The target is the phage gp6-like head-tail connector protein from Hyphomicrobiales.

Target sequence: MTVTLEEDAITLRGVCGVEEVEDLVGYMERRPDLPVDLGAATTIHTALWQALMVFKPVVSGTPASPFAAGQVLPALHSYLDENRGEQT

Starting antibody Fv, numbered sequentially along each chain: VH: QITLKESGPTLVKPTQTLTLTCSFSGFSANDYYVNVGWIRQPPGKALEWLALIFLKGDKPHTTSLKTRLTISKDTSKNQVVLTMTNMDPVDTATYYCARESFGSSIYRDAFDIWGQGTTVTVSS VL: ELVLTQPPSVSAAPGQKVTISCSGSSSNFELFGVSWYQQLPGTAPKLLIYDNNKRPSGIPDRFSGSKSGTSATLGITGLQTGDEADYYCGTWDLVNIAYVFGGGTELTVL

Structure prediction before any mutation:
Amino acid sequence: MTVTLEEDAITLRGVCGVEEVEDLVGYMERRPDLPVDLGAATTIHTALWQALMVFKPVVSGTPASPFAAGQVLPALHSYLDENRGEQT
Amino acid sequence: QITLKESGPTLVKPTQTLTLTCSFSGFSANDYYVNVGWIRQPPGKALEWLALIFLKGDKPHTTSLKTRLTISKDTSKNQVVLTMTNMDPVDTATYYCARESFGSSIYRDAFDIWGQGTTVTVSS
Amino acid sequence: ELVLTQPPSVSAAPGQKVTISCSGSSSNFELFGVSWYQQLPGTAPKLLIYDNNKRPSGIPDRFSGSKSGTSATLGITGLQTGDEADYYCGTWDLVNIAYVFGGGTELTVL
Repeated sequence: MTVTLEEDAITLRGVCGVEEVEDLVGYMERRPDLPVDLGAATTIHTALWQALMVFKPVVSGTPASPFAAGQVLPALHSYLDENRGEQT
Repeated sequence: QITLKESGPTLVKPTQTLTLTCSFSGFSANDYYVNVGWIRQPPGKALEWLALIFLKGDKPHTTSLKTRLTISKDTSKNQVVLTMTNMDPVDTATYYCARESFGSSIYRDAFDIWGQGTTVTVSS
Repeated sequence: ELVLTQPPSVSAAPGQKVTISCSGSSSNFELFGVSWYQQLPGTAPKLLIYDNNKRPSGIPDRFSGSKSGTSATLGITGLQTGDEADYYCGTWDLVNIAYVFGGGTELTVL
């Protein structure tokens, strides 16, 4: 499985496709205290990125794809920083 | 069935504030996988995305109109509201609300259901 | 910022095939799913294709989509006069966290 609920994190591994989005959302809803760890992911489908924007979990790790690591992840972190401040 | 409908004034004067309401049915304002967006189209011109609000979340996303746009929701009424300040004749357009979804069984990452649109004219 | 470029117009005779291109302004376009919308005269847009090549329920298979490199293509076979419309590509720009439409293509069936 590419998206798993683990003891200390929700983990994305390898090629994470659209079919994983319901599992990711379910894990984030049940365990909002856990970070979502991208460090073992290579590619992440746009639906999963959108789920992260909706749920605003703590996000850790860096996916292997240069585009995801260099452009999408920094944009996500900027979004999360901006929107978490408003919720607090 | 899933429907969205835009409502609001059809004529506003320059500098006035436009408020448009999107009323929807057939899906919940609390759905994790569904969002509502606003798109406009000036006469004879291309579609322009304005904003999206996550129905589960609360932060709207807009383009170059961010400083003039506010998007909000009323979950109890299944409504999304767009407010746009300091209207100008170049803002004359048909305004659409549309549903966006990202669940794997209904995944589109696209606007899959559109309202009929409402035409707003900005004129003295 | 991502810009999607489409030809302003295309035309073909009834029964023929036409393709409509959508080119992204940056290599990041290669990684995003592309959608296509049909707008018949005087009506709201309608989703034809999502995630590059998938059709919603009710869209006939003579409409197809593909994406290669920095370009996406909508294909329409067996053209009908009822296909005369404006066609838009669209995609999420996750770098700028915004949705982007192409400039639109007017299809004429002659």

All structures and outcomes here are computed predictions, not laboratory measurements.

## Heavy-chain position 56

What does heavy-chain Lys56 to Trp do in CDR-H2, where the lysine rests against target Val54?

The mutant underperforms the starting design, our first baseline, by a wide margin in silico and is dropped. It has no reliable modelled pose, so poor accommodation of the bulky indole is only a guess.

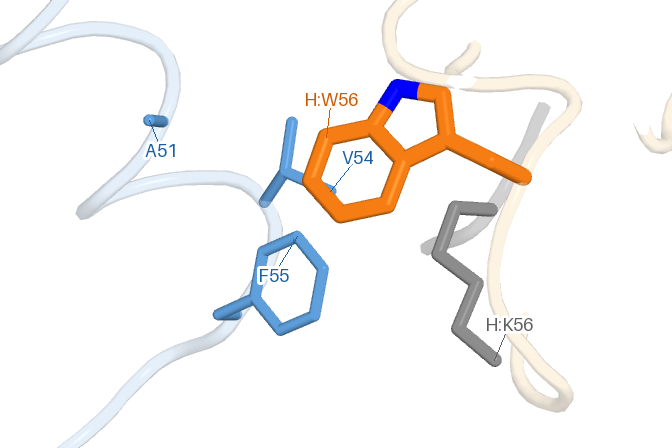
Heavy-chain Lys56 to Trp, overlaid on the earlier pose, with the old side chain gray, the new one orange and target Ala51, Val54 and Phe55 blue. Only one of the repeated predictions is pictured each time, with dashes for its possible hydrogen bonds; only those that persist from model to model count as bonds in the text.

## Heavy-chain position 59

How does heavy-chain Lys59 to Asn fare, given that this CDR-H2 lysine touches target Asn83 and Glu86?

Predicted binding is about the same, and the baseline stays. Asparagine hydrogen-bonds to Asn83 but no longer reaches Glu86, which may be an even trade.

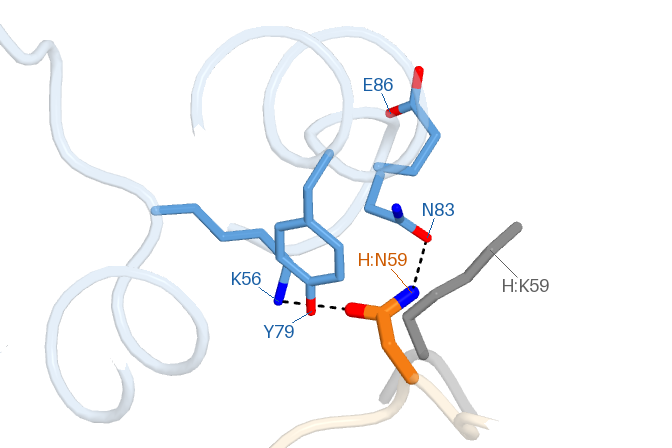
Heavy-chain Lys59 to Asn, near target Asn83 and Glu86.

## Heavy-chain position 109

In CDR-H3, heavy-chain Asp109 touches target Thr46 and hydrogen-bonds to the backbone of target Ala47. What follows from Asp109 to Gly?

The substitution is predicted to weaken binding and is discarded. The pose is too uncertain to read, but glycine has no side chain to accept that hydrogen bond and may also loosen the loop.

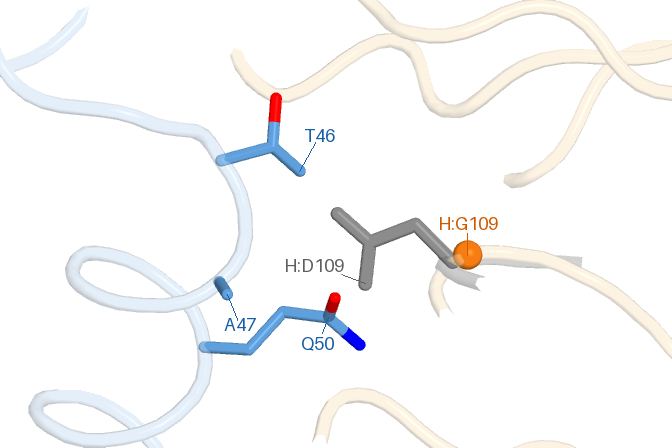
Heavy-chain Asp109 to Gly, with target Thr46, Ala47 and Gln50.

## Light-chain position 33

What happens with light-chain Gly33 to Glu, at a CDR-L1 site that has no consistent target contact?

This mutant outperforms the baseline in silico and replaces it. Glutamate lies against target His45 and hydrogen-bonds to target Thr46. These additions probably outweigh a lost contact between heavy-chain His61 and target Tyr79.

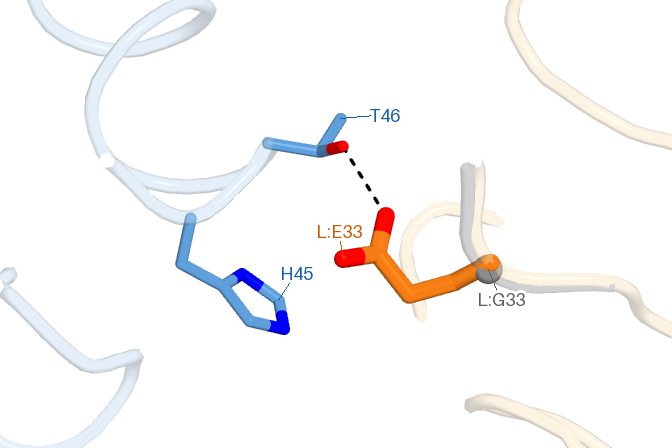
Light-chain Gly33 to Glu, beside target His45 and Thr46.

## Heavy-chain 109 and light-chain 31

Heavy-chain Asp109 now touches target Thr46 and Ala47, hydrogen-bonding to the Ala47 backbone and target Gln50, while light-chain Leu31 in CDR-L1 touches target Phe67. What if Asp109 to Ser and Leu31 to Tyr come together?

The pair is predicted to strengthen binding, and both enter the baseline. Serine keeps only the Gln50 bond. Tyrosine meets target Phe67, Ala68 and Val72 and hydrogen-bonds to the backbone of target Ile44. Light-chain Phe32 replaces light-chain Leu94 against Val72, and heavy-chain Lys56 leaves target Val54 and Phe55. Fuller coverage of a hydrophobic patch could explain the gain, but this mutant cannot separate the two substitutions.

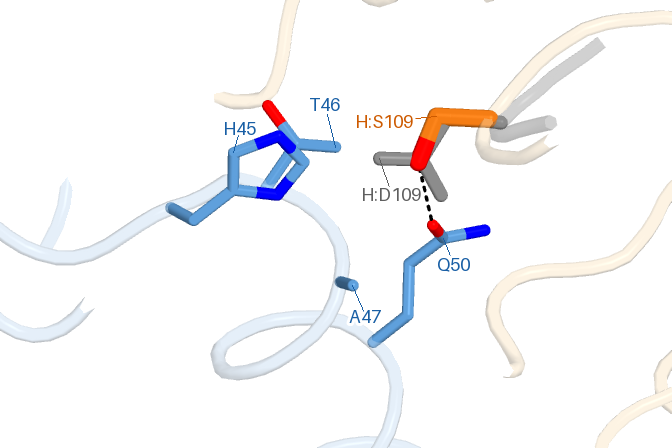
Heavy-chain Asp109 to Ser, with target Thr46, Ala47 and Gln50.

## Heavy-chain position 58

What comes of heavy-chain Asp58 to Ala, where the CDR-H2 aspartate has no regular partner on the target?

Little changes in silico, so aspartate remains. Alanine touches target Tyr79 while light-chain Phe32 loses target Val72, and the two effects may cancel.

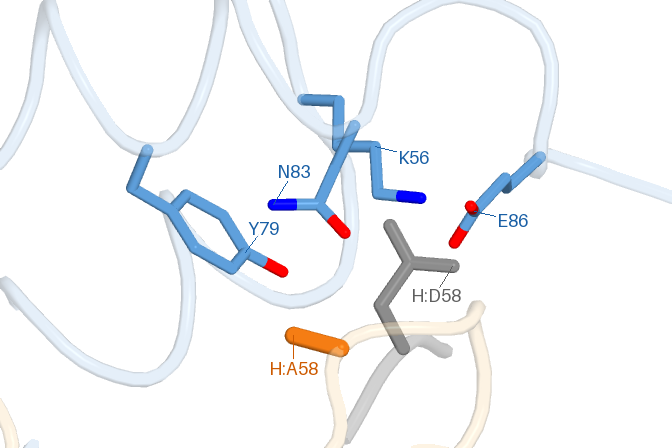
Heavy-chain Asp58 to Ala, near target Lys56, Tyr79 and Asn83.

## Light-chain position 95

Light-chain Val95 in CDR-L3 sits against target Phe67 and Gln71. How does Val95 to Leu compare?

It underperforms in silico, and valine stays. Leucine keeps Gln71 but trades Phe67 for target Val72, which light-chain Phe32 loses; heavy-chain Ser104 gains target Val18. The shorter, beta-branched valine may fit better beside the Phe67 ring.

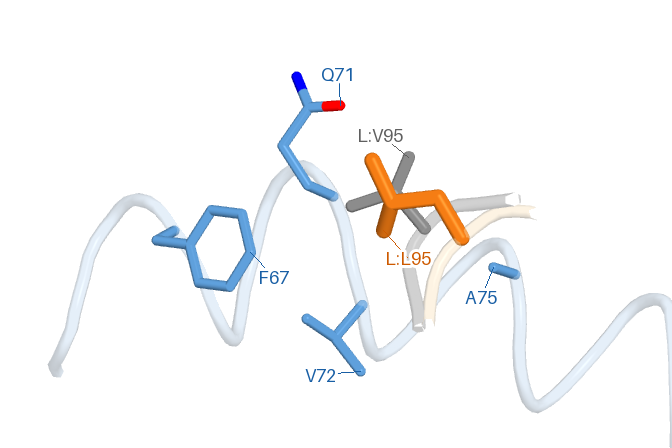
Light-chain Val95 to Leu, with target Phe67, Gln71 and Val72.

## Light-chain position 33 with an amide

What does light-chain Glu33 to Asn do, given glutamate's contact with target His45 and hydrogen bond to target Thr46?

Weaker binding is predicted, so the baseline keeps glutamate. Asparagine still bonds to Thr46 but misses His45, and several contacts shift elsewhere. Glutamate's reach, its charge or both seem to matter.

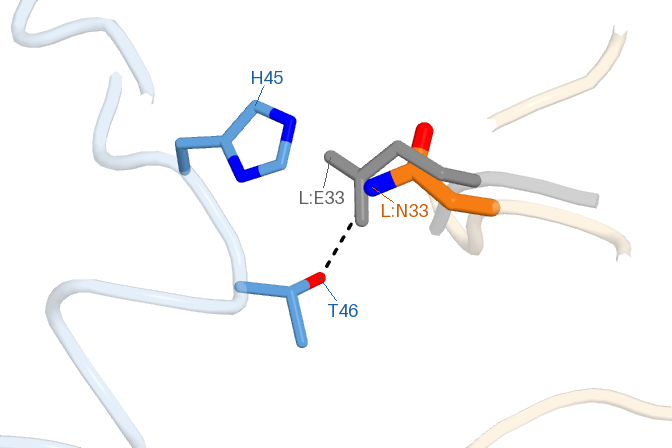
Light-chain Glu33 to Asn, beside target His45 and Thr46.

## Light-chain position 51

In CDR-L2, light-chain Asp51 hydrogen-bonds to target His45. What is the effect of Asp51 to Ser?

The mutant is level with the baseline in silico and is not adopted. Serine makes no lasting contact, and light-chain Glu33 loses its bond to target Thr46. New contacts elsewhere, such as heavy-chain Ser104 with target Val18, may compensate, or these bonds may contribute little.

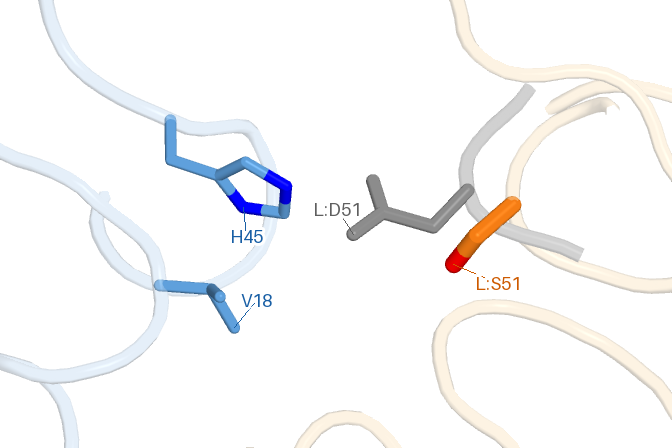
Light-chain Asp51 to Ser, with target Val18 and His45.

## Heavy-chain position 32

Heavy-chain Tyr32 in CDR-H1 lies against target Val25, Glu29 and Phe55 and hydrogen-bonds to Glu29. What does Tyr32 to Lys bring?

It is predicted to strengthen binding and joins the baseline. Lysine keeps the same neighbours and forms a salt bridge with Glu29, while heavy-chain Lys56 regains target Val54 and Phe55. Its methylene groups probably preserve the packing while its tip adds a complementary charge.

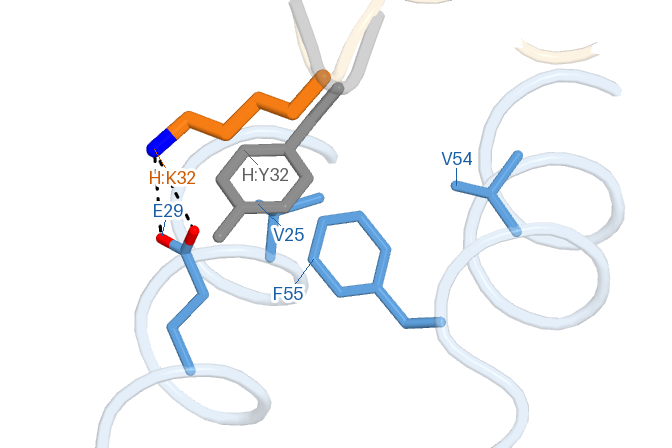
Heavy-chain Tyr32 to Lys, among target Val25, Glu29 and Phe55.

## Light-chain position 92

How does light-chain Trp92 to Tyr fare in CDR-L3, where the tryptophan touches target Thr46?

Predicted binding hardly moves, and tryptophan is retained. Tyrosine touches target Met53 instead, while light-chain Tyr31 loses target Ile44, Ala68 and Val72. Gains elsewhere, including light-chain Leu94 against Val72, may offset those losses.

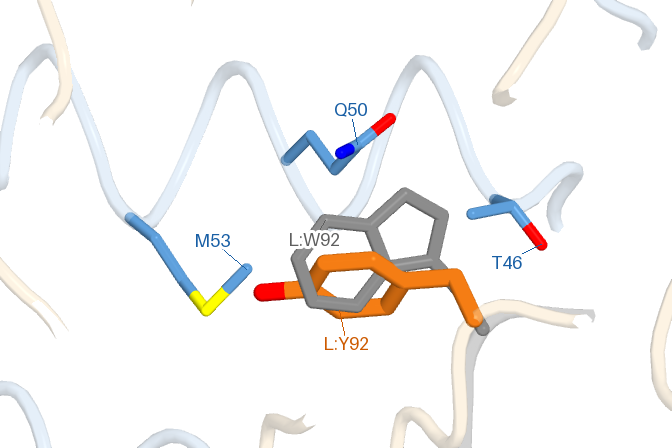
Light-chain Trp92 to Tyr, with target Thr46, Gln50 and Met53.

## Heavy-chain positions 102 and 108

In CDR-H3, heavy-chain Phe102 nestles among target Val21, Ala47, Gln50, Ala51 and Val54, and heavy-chain Arg108 touches target Val18. What do Phe102 to Ile and Arg108 to Trp do together?

They roughly match the baseline in silico, and neither is kept. Isoleucine retains Ala47, Gln50 and Ala51, tryptophan retains Val18, and light-chain Tyr31 again sheds contacts. A smaller hydrophobic residue may suffice at 102, or tryptophan may mask its cost.

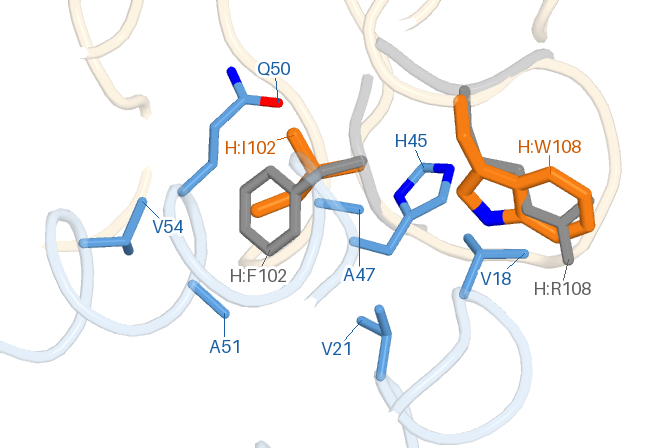
Heavy-chain Phe102 to Ile and Arg108 to Trp, with target Val18, Val21, Ala47, Gln50, Ala51 and Val54.

## Heavy-chain position 102 alone

What about heavy-chain Phe102 to Ser, in that same site between target Val21 and the helix running through Ala47 and Val54?

This mutant underperforms in silico and is set aside. Serine only grazes target Ala47 and Gln50, and other losses include heavy-chain Phe54 against target Tyr79. A small polar side chain likely leaves this mostly nonpolar surface poorly covered.

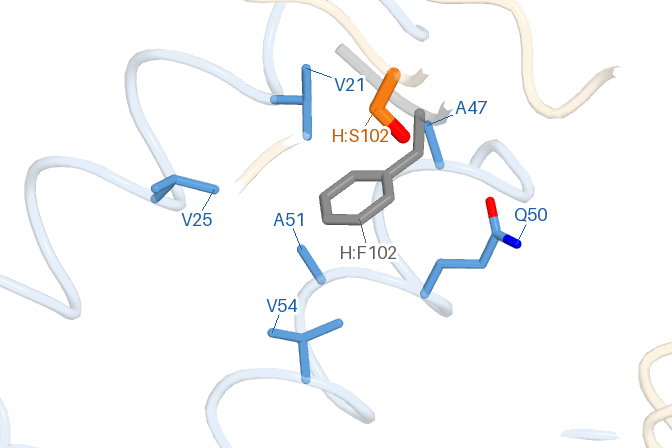
Heavy-chain Phe102 to Ser, with target Val21, Ala47, Gln50, Ala51 and Val54.

## Heavy-chain position 60

Heavy-chain Pro60 in CDR-H2 makes no persistent target contact. What results from Pro60 to Ile?

The mutant outperforms the baseline in silico and takes its place. Isoleucine meets target Tyr79, which light-chain Ile97 releases, and heavy-chain Asp58 forms a salt bridge with target Lys56. The benefit may come from the new packing, from a backbone freed of proline's constraint, or both.

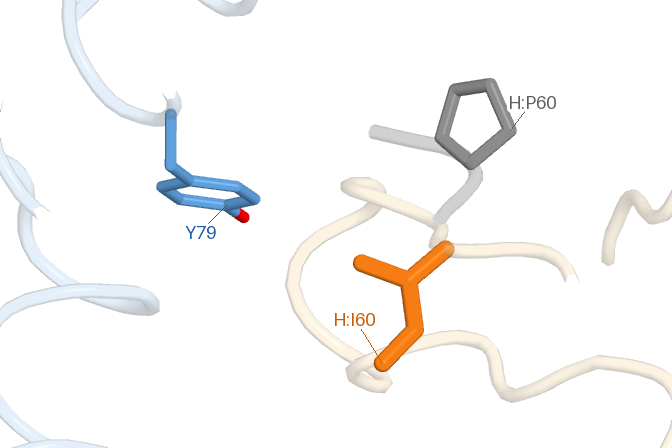
Heavy-chain Pro60 to Ile beside target Tyr79, with the old binder overlaid on the new pose.

## Light-chain position 31 alone

Light-chain Tyr31 now touches target Phe67, Ala68 and Val72. What happens when Tyr31 to Leu restores the starting residue?

The reversal is predicted to weaken binding, so tyrosine stays. Leucine reaches only Phe67. This isolates a contribution from tyrosine, plausibly through broader packing, although earlier mutants lose its Ala68 and Val72 contacts at no net cost. The separate effect of heavy-chain Ser109 remains unknown.

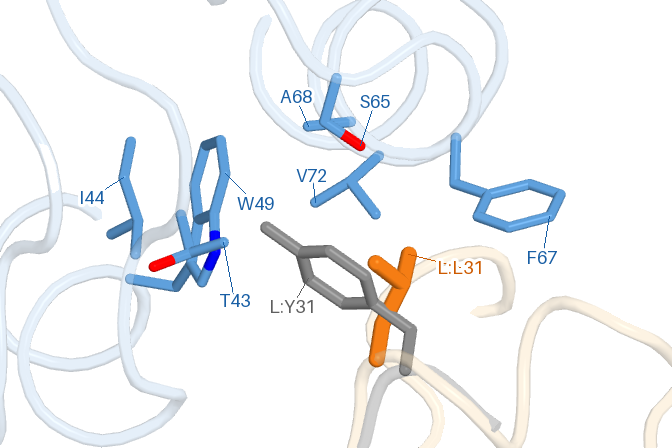
Light-chain Tyr31 to Leu, with target Ile44, Phe67, Ala68 and Val72.

## Light-chain position 33 with a nonpolar side chain

How does light-chain Glu33 to Leu compare, where glutamate still touches target His45 and hydrogen-bonds to target Thr46?

Leucine underperforms in silico and is not carried forward. It keeps His45 but cannot make the Thr46 bond, and light-chain Tyr31 and Phe32 both lose target Val72. Taken with glycine and asparagine, this suggests that the site prefers length combined with a polar or charged tip.

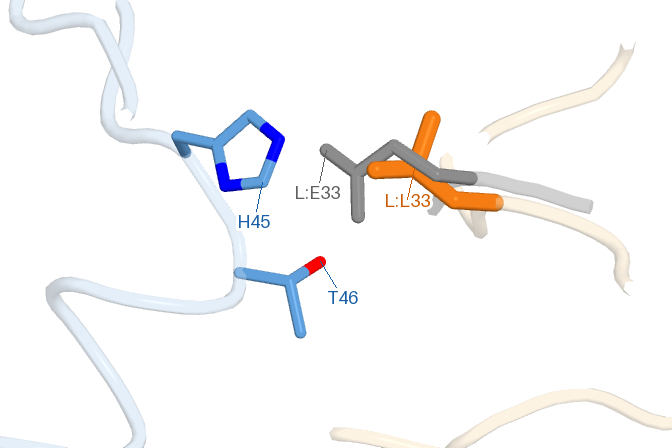
Light-chain Glu33 to Leu, beside target His45 and Thr46.

## Light-chain position 28

What does light-chain Asn28 to Leu do in CDR-L1, where asparagine leans on target Phe67?

Predicted binding is essentially unchanged, and the baseline stands. Leucine makes the same contact, so polarity seems to matter little here.

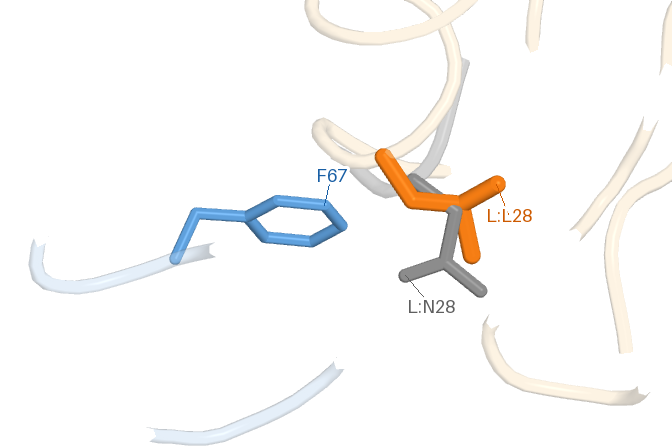
Light-chain Asn28 to Leu, beside target Phe67.

## What the predictions favor

The best design overall carries heavy-chain Tyr32 to Lys, Pro60 to Ile and Asp109 to Ser, with light-chain Leu31 to Tyr and Gly33 to Glu. It far outperforms the start in silico, and its interface is modelled with confidence.

Final design: VH: QITLKESGPTLVKPTQTLTLTCSFSGFSANDKYVNVGWIRQPPGKALEWLALIFLKGDKIHTTSLKTRLTISKDTSKNQVVLTMTNMDPVDTATYYCARESFGSSIYRSAFDIWGQGTTVTVSS VL: ELVLTQPPSVSAAPGQKVTISCSGSSSNFEYFEVSWYQQLPGTAPKLLIYDNNKRPSGIPDRFSGSKSGTSATLGITGLQTGDEADYYCGTWDLVNIAYVFGGGTELTVL

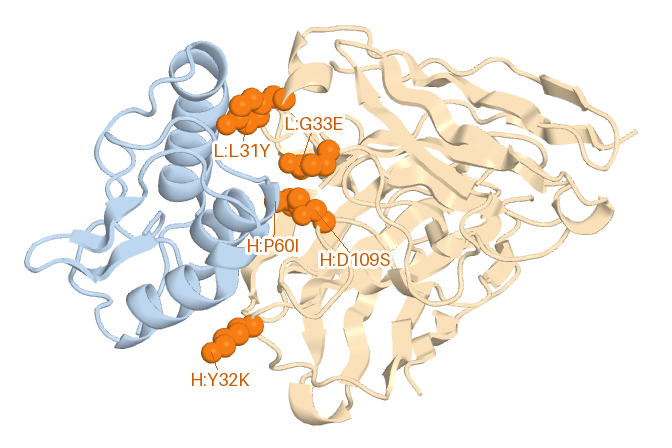
The whole final complex, with the target pale blue, the binder pale orange and side chains that differ from the start as orange spheres.

On the target's nonpolar surfaces, the predictions favor well-fitted packing: tyrosine at light-chain 31 and compact valine at light-chain 95 around target Phe67, isoleucine at heavy-chain 60 against target Tyr79, and a sizeable hydrophobic residue at heavy-chain 102 over target Ala47 and Ala51. At polar sites they favor long, charged side chains that both pack and bond: lysine at heavy-chain 32 for target Glu29, and glutamate at light-chain 33 for target His45 and Thr46.

Heavy-chain 58 and 59 and light-chain 28, 51 and 92 each tolerate the substitution tried. The predictions disfavor tryptophan at heavy-chain 56 most strongly, and also serine at heavy-chain 102, glycine at heavy-chain 109, leucine at light-chain 31 or 95, and a short or nonpolar residue at light-chain 33.